Changing a minibinder against a Providencia AraC-family transcriptional regulator

Target sequence: MQDLKHHQLIWSGVVCLGSSTFEELKNSVISPDYVTLCIGRQGMAVFNINFKQYALRKDDLFVLYEDTFVMLQKRSRNFIVDYIHIDKAFATDIAFVLPSSLFAFFNFQPRLSMTSAQARLFSHWYALFRYYLQERTEHGKLQLRQHLQNFFLEIANQVDHSGAIFKEERSRKAKLCWQFWSLITQHCKQQRDVKFYAKQLAITPFYLSQIVKDFFNDPPKALIDRQVVLEIKAQLERGILSIQGIADELNFEDTSYLCRYFKRHTGMTLSEFRKRKRGT

Starting binder: MEEKVRQLIELLQGLDPEAAEAVRRILDRGDVKEAMAEYHKTFVNLQERGELSDEYIRRTQFIWYQ

Backbone model:
């Protein structure tokens, strides 16, 4: 029987596993460079993972890619989780044959809730995984690789059958907001007109205004202008271009318009902003 | 990641300028991952105190997941 805290099984620095209460993650954010699998054994905890909250309860599985930002927000007194850490290079080698749907699913939602039957299957898999780590057989590394690949293929099957119901209208609206944001980053240097963006999205400016206001509580013009102001600030910080050069680079009619625009949206002049950055 | 951190700092500046400056100082040292971790910690702390609007949360998420 394995002790729950701090017990780890390590195989050549490639994989380790153990159990934890994750108390050490309170009040700190970690971003490991390894892949982590977590399965809830008892109790519950709430994590913030890449700016979203997720509960982990018994038989919930987290799949956390390398460079994920994680903070424990709260946990029940009886919370226990089993974990597996997988070295980045080994995880990449395993991932080469895995379906893209697996990665798409966990990119935005790290959690998969298992049924009791699925959890029992995982328990059998886990026991065999521990055996390969403990016995250090001649073929152990290949066995671990194939065992992990088979696990992720089974998770891919479950992801395909999870029946995650996206409300089509909300999903479409979210997609349009993603596309609008992306178009702003691509085009804000040359285009400040909402009509241009609405045309690129094949929707009316009125509809674009409605969905953007719902998502961001601002009109589309406000989002465009914020990005343009960020670009002006970036050019001022670089200090390479004259004010006329900045106006040309960002497609302003003249420097007077650029100056009025910047002051209207920031409350300060270009000169004031430039002096403050140099002095500080 | 650095560009995302810069956008997040500007968003935080409008809410908590002192916290935004703390994150900016870390970024200016070249510690991009540490700057993001500090922003994330600040985000969670503000969220727990009920100081983040739903639209602030959505903007942070859109910047991160883009």
């Amino acid at each position: 029987m394995q002790d729950l805290k701090h017990h780890q099984l390590i195989w050549s620095g490639v994989v380790c596993l153990g159990s934890s209460t994750f108390e050490e993650l309170k009040n700190s954010v970690i971003s490991p460079d390894y892949v982590t699998l977590c399965i809830g054994r008892q109790g519950m905890a709430v994590f913030n993972i890449n700016f979203k909250q997720y509960a982990l309860r018994k038989d919930d599985l987290f799949v956390l890619y390398e460079d994920t930002f994680v903070m424990l927000q709260k946990r029940s007194r009886n919370f226990i989780v089993d974990y597996i850490h997988i070295d980045k290079a080994f995880a990449t080698d395993i991932a080469f044959v895995l379906p893209s749907s697996l990665f798409a699913f966990f990119n935005f939602q790290p959690r998969l809730s298992m049924t009791s039957a699925q959890a029992r299957l995982f328990s059998h898999w886990y026991a065999l995984f521990r055996y390969y780590l403990q016995e250090r057989t001649e073929h152990g590394k290949l066995q671990l690789r194939q065992h992990l690949q088979n696990f992720f293929l089974e998770i891919a099957n479950q992801v395909d059958h999870s029946g995650a119901i996206f409300k089509e209208e909300r999903s479409r609206k979210a997609k349009l907001c993603w596309q609008f944001w992306s178009l702003i980053t691509q085009h804000c240097k040359q285009q400040r007109d909402v009509k241009f963006y609405a045309k690129q999205l094949a929707i009316t400016p009125f509809y674009l205004s409605q969905i953007v206001k719902d998502f961001f509580n601002d009109p589309p013009k406000a989002l465009i202008d914020r990005q343009v102001v960020l670009e002006i600030k970036a050019q001022l910080e670089r200090g390479i271009l004259s004010i006329q050069g900045i106006a040309d680079e960002l497609n302003f009619e003249d420097t007077s318009y650029l100056c009025r625009y910047f002051k209207r949206h920031t409350g300060m002049t270009l000169s004031e902003f430039r002096k403050r950055k140099r002095g500080t | 990641m650095e560009e995302k951190v810069r956008q997040l700092i500007e968003l935080l500046q409008g809410l908590d300028p002192e916290a935004a400056e703390a994150v900016r100082r870390i970024l200016d040292r070249g510690d991009v991952k540490e700057a993001m971790a500090e922003y994330h910690k600040t985000f969670v702390n503000l969220q727990e105190r009920g100081e983040l609007s739903d639209e602030y949360i959505r903007r942070t998420q859109f910047i991160w997941y883009q």

All structures and binding changes here are computational predictions, not measurements.

1. What happens when binder glutamine 61, in helix 4, changes to glutamate? Result: The mutant scores below the starting design. Gln61 donates a hydrogen bond to the backbone of target Phe51 and rests against target Lys52. Glutamate keeps the lysine contact but lacks the amide needed to donate that bond, and binder Tyr65 also loses its bond to the backbone of target Asn50. These losses probably explain the drop, and the starting design remains the running best.

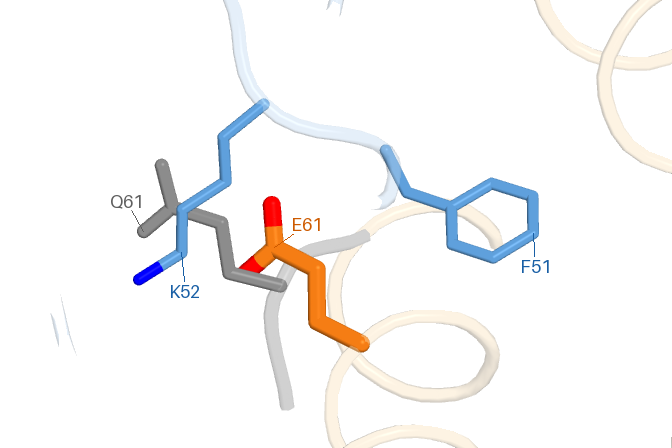
Glutamine 61 to glutamate beside target Phe51 and Lys52, with the old side chain gray, the new one orange and target residues blue. These views use one predicted model apiece and draw its polar contacts as dashes; the text follows the consensus of the predictions, so the two can differ.

2. How does the binder fare with methionine 36 to tryptophan and glutamine 47 to alanine, both in helix 3? Result: It scores below the running best, and neither change is kept. Trp36 meets the same target rings as methionine, Phe51 and Phe69, so its bulk finds no new partner. Ala47 gives up glutamine's hydrogen bond to target Asn48. Either change could be responsible.

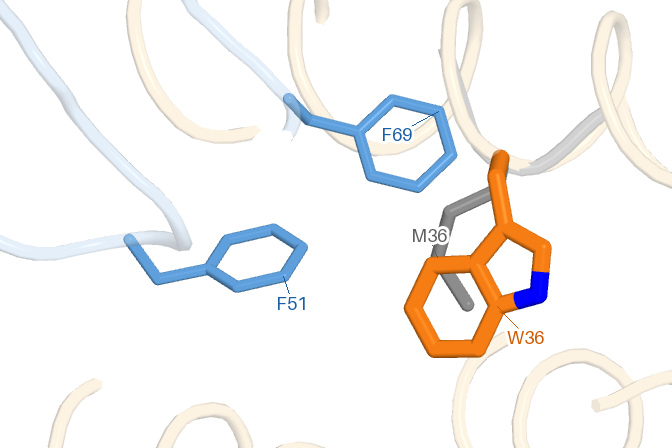
Methionine 36 to tryptophan, with target Phe51 and Phe69.

3. What follows from changing phenylalanine 43 to leucine in binder helix 3? Result: This mutant scores far below the running best and is discarded. Phe43 lies against target Phe51, but with leucine the binder cannot be placed reliably, so its new contacts are unknown. Leucine is also hydrophobic, which suggests that the reach or flat face of an aromatic ring matters here.

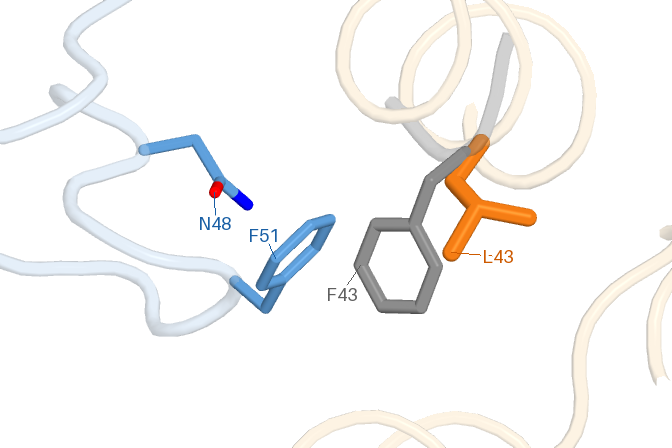
Phenylalanine 43 to leucine, with target Asn48 and Phe51.

4. What is the effect of glutamate 51 to leucine, in a binder loop, together with tryptophan 64 to phenylalanine in helix 4? Result: The pair scores above the starting design and becomes the running best. Neither residue at binder position 51 makes a lasting target contact in this comparison. Phe64 touches target Asn50, Phe51 and Phe69, just as tryptophan does, while the binder shifts position. The smaller ring may fit more comfortably, but the contacts do not explain the gain, and neither change can be credited alone.

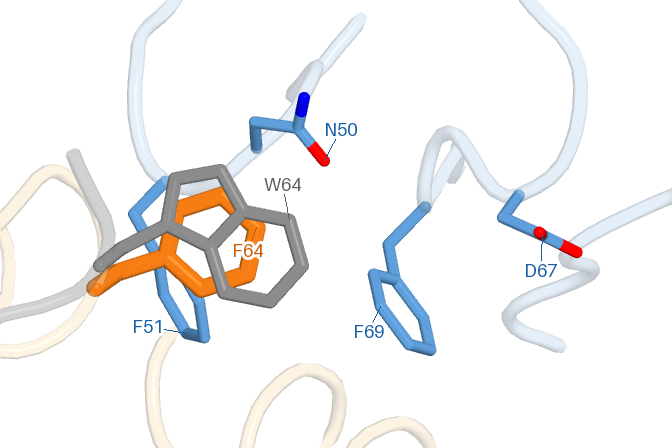
Tryptophan 64 to phenylalanine, with target Asn50, Phe51, Asp67 and Phe69.

5. How does lysine 41 to aspartate, in binder helix 3, compare? Result: It scores far below the running best, so lysine stays. Both side chains touch target Val29, but the binder moves and its Ala37 loses contact with that valine. A short, negatively charged side chain may be a poor neighbor for this hydrophobic spot, whereas lysine offers a long nonpolar stem. Aspartate also tends to destabilize helices.

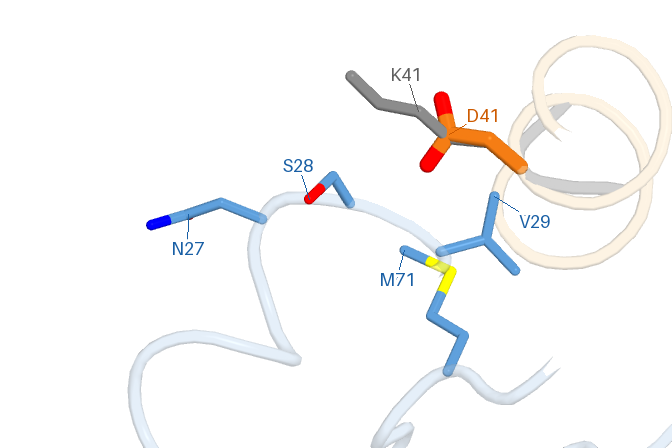
Lysine 41 to aspartate, with target Asn27, Ser28, Val29 and Met71.

6. What happens with histidine 40 to tyrosine, also in binder helix 3? Result: The mutant scores below the running best and is dropped. His40 sits among target Val29, Asn48, Asn50, Phe51 and Phe69, hydrogen bonding to Asn48 and the backbone of Asn50 and Phe51. Tyrosine keeps these neighbors, reaches target Val70 and Met71, and moves its backbone bonds to Asn48, Phe69 and Met71. However, the binder shifts, parting its Met1 from target Phe69 and its Ala37 from target Val29. The larger ring may gain its contacts at its neighbors' expense.

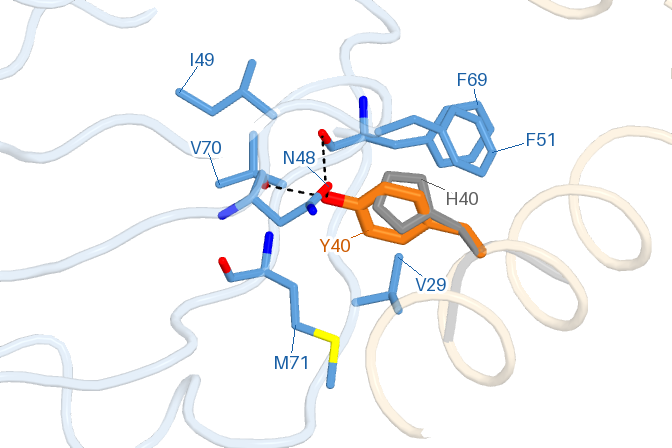
Histidine 40 to tyrosine, with target residues including Val29, Asn48, Phe51, Phe69 and Met71.

7. What comes of pairing phenylalanine 43 to tyrosine with tyrosine 65 to phenylalanine, in binder helices 3 and 4? Result: Together they score below the running best, and both are set aside. Tyr43 preserves the contact with target Phe51. Phe65 lies against target Asn50 and Lys52 but has no hydroxyl to make tyrosine's hydrogen bond to the Asn50 backbone. That missing bond is a plausible cause, although the binder also moves and the changes are not tested separately.

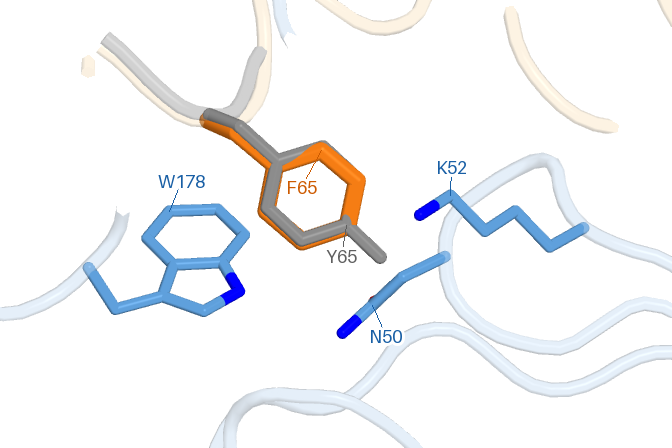
Tyrosine 65 to phenylalanine, with target Asn50, Lys52 and Trp178.

8. Where does glutamate 48 to isoleucine, in binder helix 3, leave the design? Result: It scores below the running best, so glutamate is retained. Glu48 hydrogen bonds to target Gln73, whereas isoleucine can only lean against it. Binder Gln47 gains a bond to target Asn48, apparently without making up the difference. The amide of Gln73 seems to prefer a polar partner.

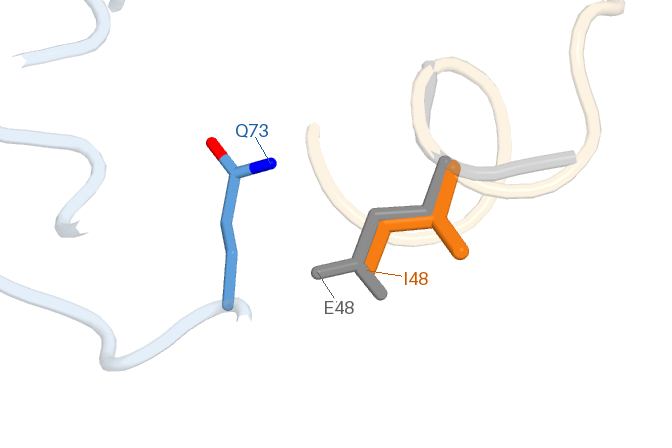
Glutamate 48 to isoleucine, with target Gln73.

9. How do histidine 40 to threonine and lysine 41 to tyrosine work together in binder helix 3? Result: The mutant scores about level with the running best and is not adopted. Thr40 loses histidine's hydrogen bonds and touches only target Val29 and Phe51. Tyr41 keeps Val29 and adds target Asn27 and Met71. As the binder shifts, its Glu55 forms a salt bridge with target Arg226, and its Arg58 bonds to the backbone of target Phe215. Gains and losses may cancel.

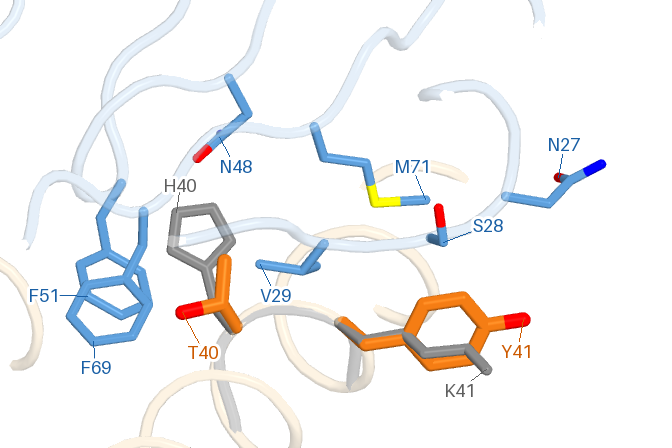
Histidine 40 to threonine and lysine 41 to tyrosine, with target residues including Asn27, Val29, Phe51 and Met71.

10. What does phenylalanine 64 to asparagine do in binder helix 4? Result: The design scores far below the running best, and phenylalanine stays. Of the ring's target partners, Asn50, Phe51 and Phe69, asparagine keeps only Phe51. The binder moves, and its Tyr65 loses both the bond to target Asn50 and the contact with target Lys52, although contacts appear elsewhere with target Trp181 and Phe216. A small polar side chain probably cannot fill the hydrophobic space that phenylalanine or tryptophan covers.

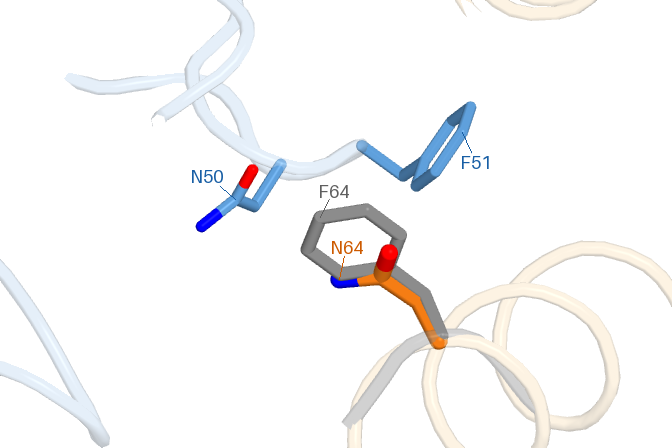
Phenylalanine 64 to asparagine, with target Asn50 and Phe51.

11. What happens when binder histidine 40 changes to leucine? Result: This mutant scores above the running best and takes its place. Leucine gives up histidine's hydrogen bonds but stays against target Val29, Phe51 and Phe69, all hydrophobic. In the shifted complex, binder Glu55 forms a salt bridge with target Arg226, while binder Arg58 meets target Trp178 and bonds to the Phe215 backbone. A medium-sized nonpolar side chain appears to suit this site: tyrosine may crowd it, and threonine does not reach Phe69.

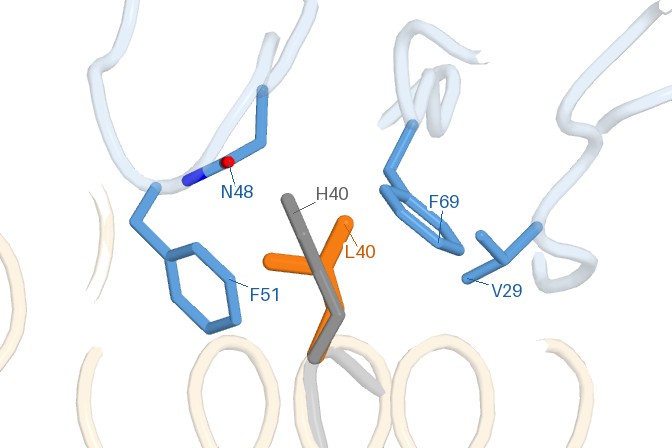
Histidine 40 to leucine, with target Val29, Asn48, Phe51 and Phe69.

12. How does the binder respond to phenylalanine 43 to tyrosine plus tyrosine 56 to phenylalanine, in helices 3 and 4? Result: It scores about the same as the running best, which stands. Tyr43 still meets target Phe51, while Phe56 loses tyrosine's contact with target Trp181. The binder shifts so that its Phe62 reaches target Trp181 and Phe216. Binder Arg58 trades contacts with target Trp178 and Phe215 for a bond to the Phe216 backbone. This surface seems to accept alternative arrangements.

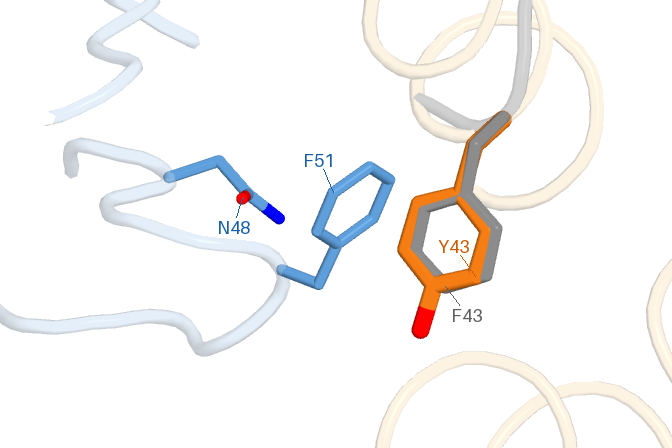
Phenylalanine 43 to tyrosine, with target Asn48 and Phe51.

13. What is the effect of leucine 27 to phenylalanine in binder helix 2? Result: The mutant scores roughly even with the running best and is not carried forward. Neither side chain makes steady contact with the target, which probably explains why the swap matters so little.

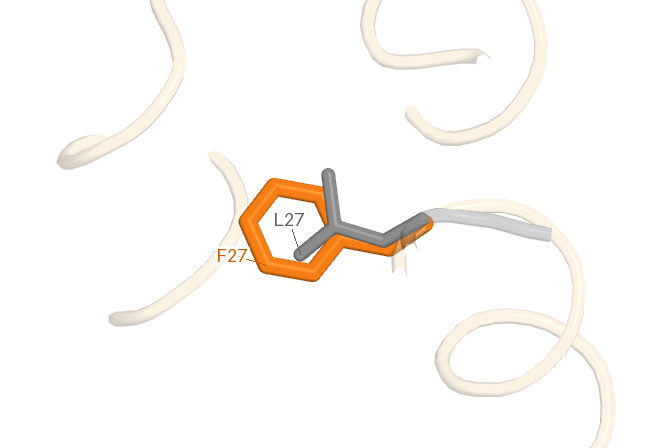
Leucine 27 to phenylalanine, with no target residue near enough to draw.

14. What follows from alanine 37 to lysine combined with phenylalanine 43 to tyrosine, both in binder helix 3? Result: The pair scores on a par with the running best, and neither is kept. Lys37 retains alanine's contacts with target Val29 and Phe69 and extends to Ile30 and Ser31, but binder Lys33 no longer nestles against target Asp67. Tyr43 again meets target Phe51. Position 37 evidently has room for a longer side chain, though this combination brings no net benefit.

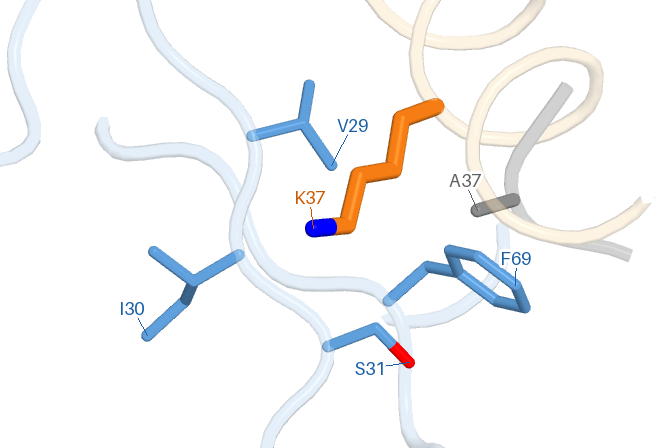
Alanine 37 to lysine, with target Val29, Ile30, Ser31 and Phe69.

The overall best is mutant 11, which carries glutamate 51 to leucine, tryptophan 64 to phenylalanine and histidine 40 to leucine. It scores far above the starting design, with a confidently predicted interface.

Final binder: MEEKVRQLIELLQGLDPEAAEAVRRILDRGDVKEAMAEYLKTFVNLQERGLLSDEYIRRTQFIFYQ

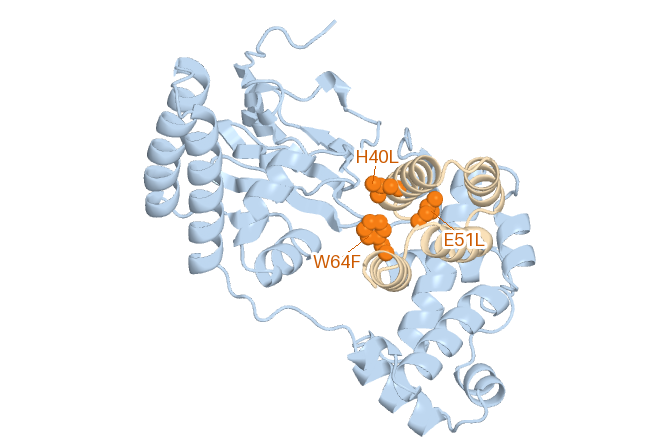
The whole final complex, with the target pale blue, the binder pale orange and the side chains that differ from the start as orange spheres.

The predictions favor a binder that covers target Val29, Phe51 and Phe69 with well-fitted hydrophobic side chains: leucine at binder position 40 and aromatic rings at 43 and 64, supported by Met36 and Ala37. Around this patch they favor hydrogen bonds from binder Gln61 and Tyr65 to the target backbone at Phe51 and Asn50, and from binder Glu48 to target Gln73. On the target's helices, the best model pairs binder Arg49, Glu55 and Arg58 with the opposite charges of Glu237, Arg226 and Glu169, and sets binder Leu51 against Lys233, although none of these contacts is tested in isolation.

For predicted binding, the changes most worth avoiding are leucine at binder position 43, asparagine at 64 and aspartate at 41. Tyrosine at 40, isoleucine at 48 and glutamate at 61 are also disfavored.